Biochemist: The target is a MarR-family transcriptional regulator from Leptonema illini: MIELKDFPDRQTIESFRKRFKEMDQSALEAWLALLQISAGLEEDLNRFLLERELQQSRFFILILLMRHPAGMTLSQLARGIGVSNPTMTGLVSRMERDGYVHRRDSPHSRREALVSITQEGNLLMEKTLPAHYKRISAIFSEMSKAERTQLQGLLKKIAVA

The starting design is an 81-residue minibinder: ERVLGEQSPFFRDFLDEFFERYGNNRRYDRYRDLYRNGRFTLRDLDRLFDLDDEPFFFFVDFVLERYGDDGVYEYWDLLDR

This is the structural model for those sequences.
């Protein structure tokens, strides 16, 4: 995945606005700000998880399974984190070997296994989630609760397919 | 444990491409050295997949491009041994 790292300064944007009348400067600036913050949040999450020797894929799989204690199929998990079914099969197999999930396999279909979190998986997340939530609170500490609610409302107005 | 790069053109091609792509990532230095010295084993691949998500997803994409979904399932069976 390619990621823009060299964001244009205001002078550059203003120069291009004179050449390209289709440019809506405030919309472009908002779009650039969102891209930059999204990349920063992703990098911050990755750094947090690396310190704990926990891959991001495992972190999200365990969160989904905590929300569905009765279990999820491999296809549901794959859709939940945006990976292919073969990819999820491999991820779950490795997590089961390490004791974080349990699956019930069919002898004729690996794609239809039902996956649930184990006690070890729950204990790992009980150690991880408090620090994760505290980290998120710190990220937004300069915003009031009212401002956070206003931000959510503004983000919902952004029309992306 | 078996040395992967010498035993299989497939794994040699994969490891060549992976270490070329991620040559600047210092987290992989130990595994690159093992590969260059002819000492990279299946257990080393397993450890590399546990290090972070990138080697694992790169491997999946490598297999998908060449053999499709069924190829990925076949390699999971192989690697689970």
């Amino acid at each position: 995945m390619i990621e823009l790292k060299d964001f244009p300064d205001r002078q550059t944007i203003e120069s291009f606005r004179k050449r390209f009348k289709e440019m809506d400067q405030s919309a472009l600036e908002a779009w650039l700000a969102l891209l930059q913050i999204s990349a920063g949040l992703e990098e911050d999450l990755n750094r947090f998880l690396l310190e704990r020797e926990l891959q991001q894929s495992r972190f999200f799989i365990l969160i989904l399974l905590m929300r569905h204690p009765a279990g999820m199929t491999l296809s549901q998990l794959a859709r939940g984190i945006g990976v292919s079914n073969p990819t999820m099969t491999g991820l779950v197999s490795r997590m089961e070997r390490d004791g974080y999930v349990h699956r019930r396999d069919s002898p004729h279909s690996r794609r239809e296994a039902l996956v649930s979190i184990t006690q070890e998986g729950n204990l790992l997340m009980e150690k991880t989630l408090p620090a994760h939530y505290k980290r998120i609170s710190a990220i937004f500490s300069e915003m009031s609760k009212a401002e956070r609610t206003q931000l959510q409302g503004l983000l919902k107005k952004i029309a992306v397919a | 444990e078996r040395v992967l790069g010498e035993q299989s053109p497939f794994f040699r091609d994969f490891l060549d491409e992976f270490f070329e792509r991620y040559g600047n990532n210092r987290r992989y230095d130990r595994y690159r050295d093992l590969y260059r010295n002819g000492r990279f084993t299946l257990r080393d691949l397993d450890r590399l997949f546990d290090l972070d998500d990138e080697p694992f997803f790169f491997f999946v994409d490598f297999v998908l491009e060449r053999y499709g979904d069924d190829g990925v399932y076949e390699y999971w069976d192989l690697l689970d041994r």

Where do they meet?

Structural biologist: Mainly along the target's helix from N85 to R97, and around Q55 to R58. Binder helix 4 offers D46 and D50 to the target's R94 and R97, while helices 5 and 6 lay aromatic rings along P86 to R94. All structures and outcomes here are computed, with no experiment behind them.

Biochemist: Binder F56, in helix 5, rests on the target's G90, L91 and R94. What's the verdict on F56L?

Structural biologist: No real change is predicted. Leucine keeps only L91, but binder residues 49 and 52 gain backbone hydrogen bonds to target Q55, perhaps compensating.

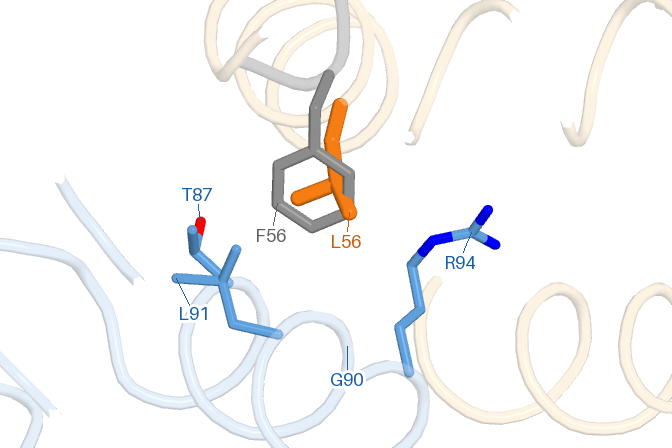
F56L near target G90, L91 and R94, with old side chains gray, new ones orange and target residues blue. Throughout, dashed lines are the polar contacts of just the one model drawn; the text goes by what most predictions agree on, which may be fewer bonds.

Biochemist: Would F49L+F56T+V60L+Y73R lose grip? Besides F56's contacts, F49 lies against target R94, V60 grazes T87, and Y73 covers P86, T89 and R111.

Structural biologist: Yes, the predicted grip loosens greatly, with no reliable placement. Removing so much aromatic surface may explain it.

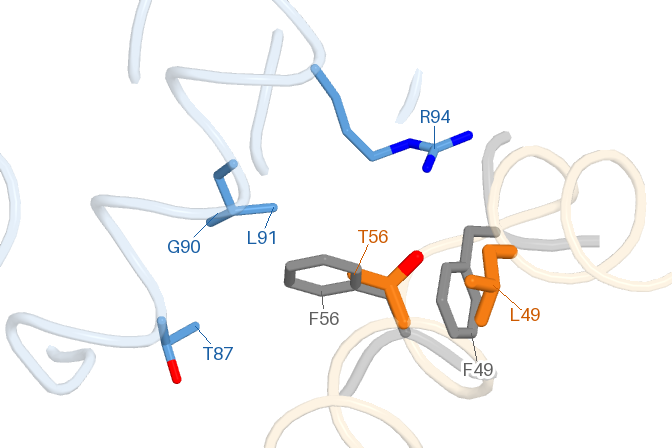
F56T and F49L near target T87, G90, L91 and R94.

Biochemist: Is G5S+T41S+D52S+Y67E a gain or a loss? Only D52, in a loop, even brushes the target, at Q55.

Structural biologist: A predicted gain, making this the baseline. S52 still just brushes Q55, and binder F57 adds contact with target S57, but the mutated residues' contacts offer no explanation.

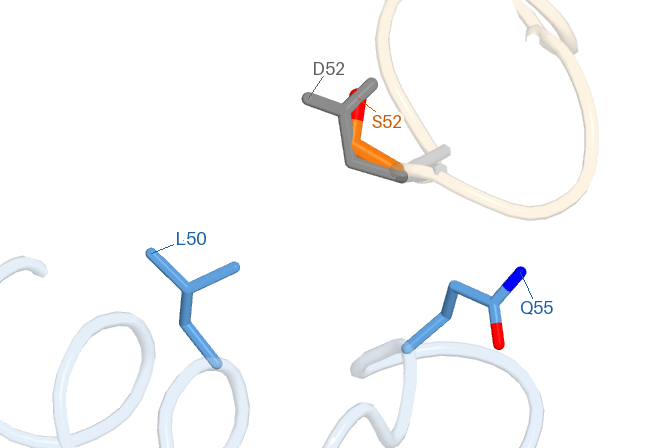
D52S near target L50 and Q55.

Biochemist: Y73, in helix 6, now sits against target P86 and T89. What's the verdict on Y73Q?

Structural biologist: Unfavorable: weaker predicted binding. Glutamine leaves P86 and hardly reaches T89. Aromatic faces stack well on proline, and a flexible amide probably cannot substitute.

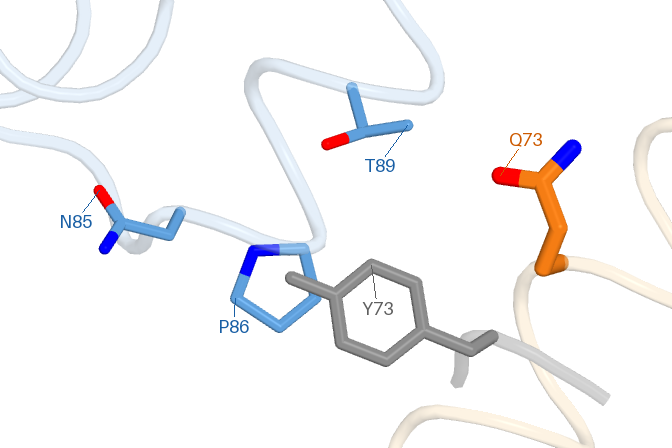
Y73Q near target N85, P86 and T89.

Biochemist: Would F49E+L51I+F56Y+L64E loosen the grip? F49 and F56 flank target R94, while L51 skims Q55 and L64 skims S84.

Structural biologist: Yes, greatly, in the prediction. Yet E49 forms a salt bridge with R94, Y56 hydrogen-bonds to the backbone of T87 and L91, and E64 to S84. Binder D50 loses target R58, and D53 loses Q56. The new polar contacts may not repay the cost of shedding water.

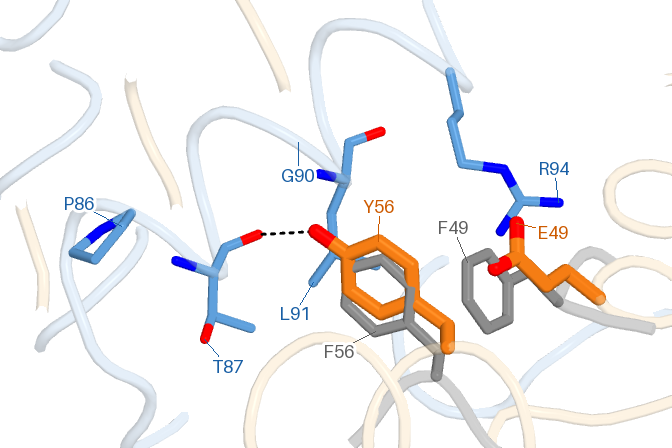
F56Y and F49E near target T87, G90, L91 and R94.

Biochemist: S52 only grazes target Q55. Gain or loss for S52T?

Structural biologist: Seemingly a wash in the model. Threonine skims target L50 and Q55, probably too lightly for its extra methyl to matter.

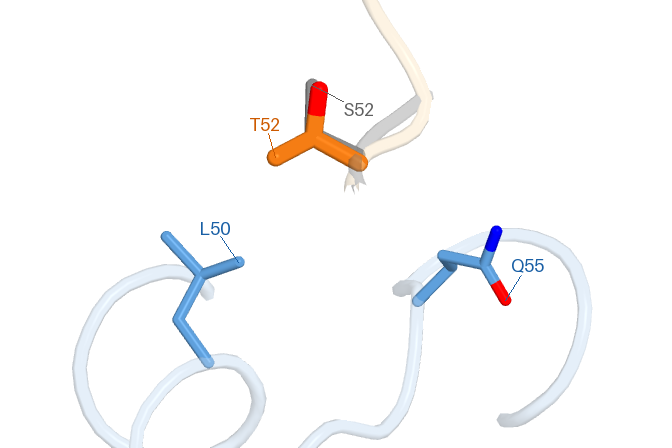
S52T near target L50 and Q55.

Biochemist: What's the verdict on R21E+F49Y+F57Q+D80L? F57 contacts target S57, V83 and T87, and F49 meets Q55 and R94. D80 brushes S93, and R21 has no steady partner.

Structural biologist: Much weaker predicted binding, with no trustworthy pose. Putting a polar amide against that partly hydrophobic patch is a plausible cause, though F57Q isn't isolated.

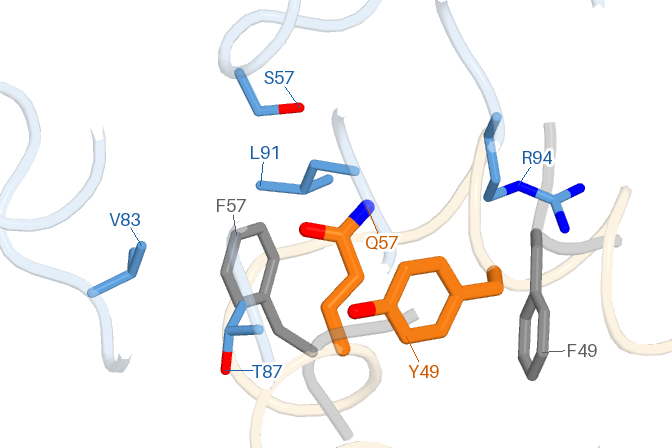
F57Q and F49Y, overlaid on the earlier pose, near target S57, V83, T87 and R94.

Biochemist: Would D46E+F49L+S52I+Y73F lose grip? D46 pairs with target R94 and R97; the others sit as before, F49 by R94, S52 by Q55 and Y73 on P86 and T89.

Structural biologist: Yes, a large loss is expected. F73 keeps its packing, but E46 and L49 scarcely reach R94, and the salt bridges from position 46 vanish. Glutamate keeps the charge, so its extra length may be the trouble.

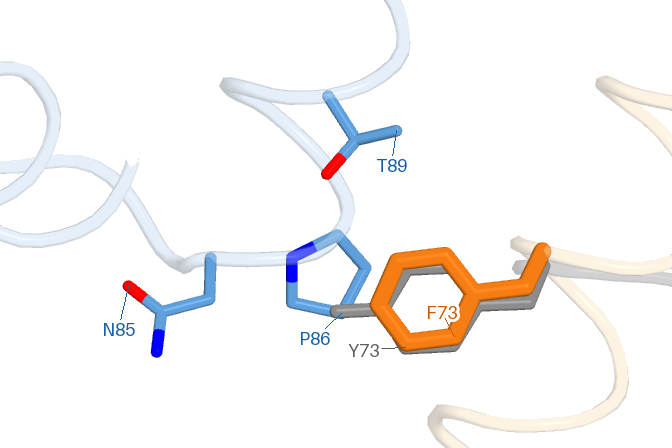
Y73F near target N85, P86 and T89.

Biochemist: F10, in helix 2, has no lasting target contact. Gain or loss for F10G?

Structural biologist: A computed gain, and the new baseline. Glycine makes no steady contact either, so the interface doesn't explain it.

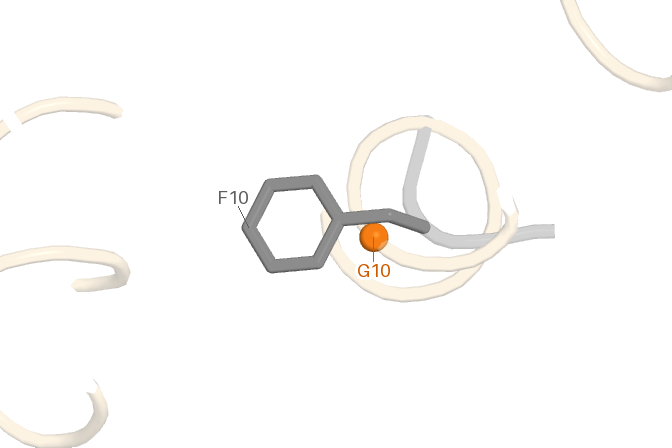
F10G, with no target residue close enough to draw.

Biochemist: What's the verdict on R21P+F49Y+D50S+L64Y? D50 pairs with target R94 and R97, near D98, and F49 leans on R94. R21 grazes M1, and L64 grazes S84, P86 and T87.

Structural biologist: Strongly unfavorable, as modelled. S50 hydrogen-bonds to D98 but gives up the salt bridges, and both Y49 and F56 leave R94. Losing that arginine's partners probably hurts, and proline may also disrupt helix 2.

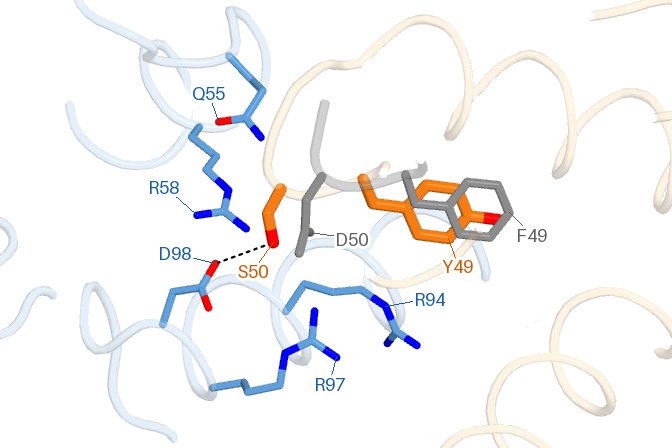
D50S and F49Y near target Q55, R58, R94, R97 and D98.

Biochemist: Would F49R+F57D+Y73L+W76Y lose grip? W76 lies on target G90 and hydrogen-bonds to P86's backbone. F49 covers R94, F57 the patch around T87, and Y73 P86 and T89.

Structural biologist: Yes, the predicted loss is large, and no dependable pose emerges. Arginine beside R94, a charge replacing F57's ring, or the loss of the indole could each contribute.

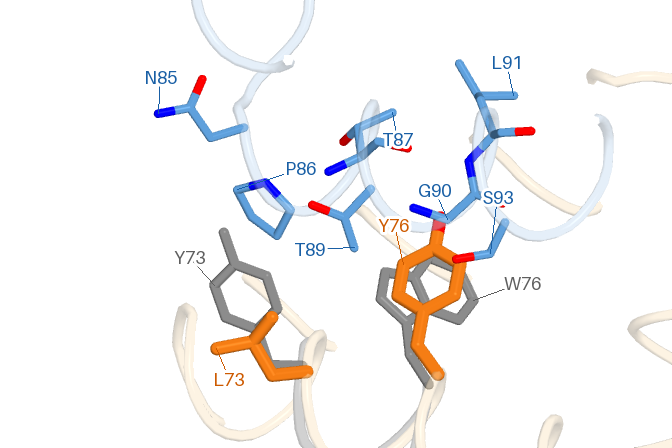
W76Y and Y73L, overlaid on the earlier pose, near target P86, T89 and G90.

Biochemist: S5G+S41T+S52D+E67Y reverses the earlier set, of which only S52 brushes the target, at Q55. Gain or loss?

Structural biologist: Neither, by prediction. D52 touches Q55 just as lightly. Their earlier benefit isn't evident with G10 present, though the baseline retains them.

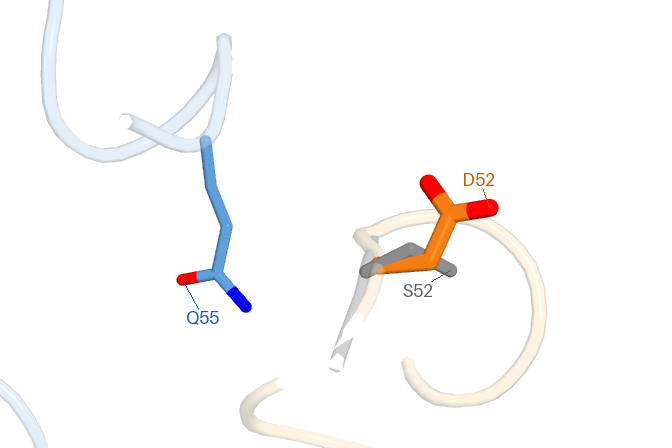
S52D near target Q55.

Biochemist: What's the verdict on Y31F+L45V+F49L+V60A? F49 rests on target R94 and V60 on T87; the others have no steady target contact.

Structural biologist: Favorable: stronger predicted binding, so this becomes the baseline. L49 and A60 preserve those contacts, and binder F57 gains target L91. Smaller neighbors may let that ring settle, but no single mutation can be credited. F49L also appeared in earlier losses, so its company evidently matters.

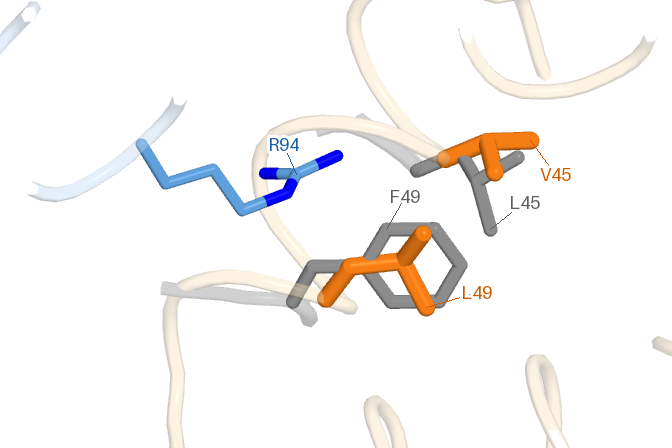
F49L and L45V near target R94.

Biochemist: Would F56L lose grip on this baseline, where F56 still spans target G90, L91 and R94?

Structural biologist: Yes, the modelled grip loosens. Leucine again keeps only L91, this time with nothing gained at Q55. Glycine leaves a flat surface that a ring probably covers better, and the smaller L49 may make that coverage harder to spare.

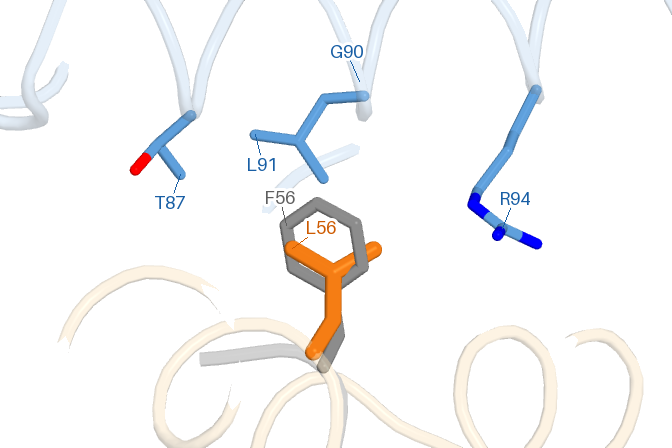
F56L near target T87, G90, L91 and R94.

Biochemist: L64, in helix 5, just brushes target S84. Gain or loss for L64M?

Structural biologist: A predicted wash. Methionine reaches target P86, perhaps adding little because binder D69, V72 and Y73 already surround it. The baseline stands.

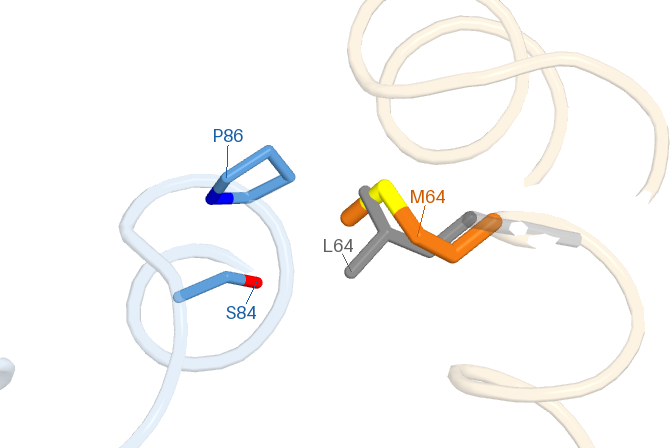
L64M near target S84 and P86.

Biochemist: Which design comes out best?

Structural biologist: The one carrying G5S+F10G+Y31F+T41S+L45V+F49L+D52S+V60A+Y67E, predicted to bind far better than the start, with a confidently modelled interface: ERVLSEQSPGFRDFLDEFFERYGNNRRYDRFRDLYRNGRFSLRDVDRLLDLSDEPFFFFADFVLEREGDDGVYEYWDLLDR

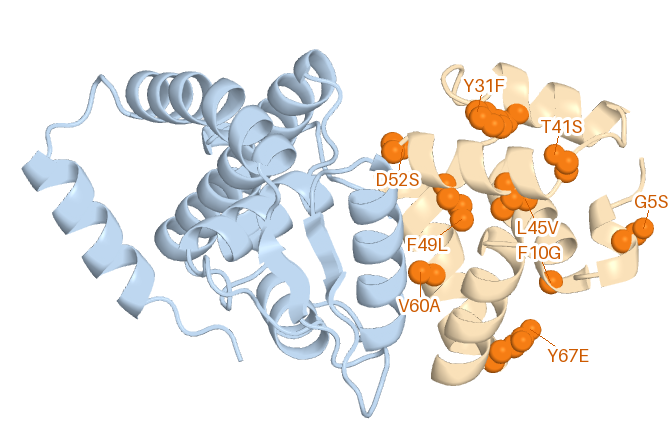
The final complex, target pale blue and binder pale orange, with side chains that differ from the start as orange spheres.

Biochemist: So what does this target want?

Structural biologist: The predictions favor aspartates at binder positions 46 and 50, facing target R94 and R97, with D53 hydrogen-bonding to Q56 and S57. Alongside, they favor aromatic coverage: F56 over G90, L91 and R94, F57 against V83, T87 and L91, Y73 on P86 and T89, and W76 on G90, bonded to P86's backbone. Single mutations support F56 and Y73; the rest is inferred from contacts and combined changes.

Smaller nonpolar residues can serve at 49 and 60, while 52 and 64 tolerate conservative swaps. The predictions argue against trading interface rings for polar or charged side chains, or disturbing the aspartate–arginine pairs, even where new hydrogen bonds appear.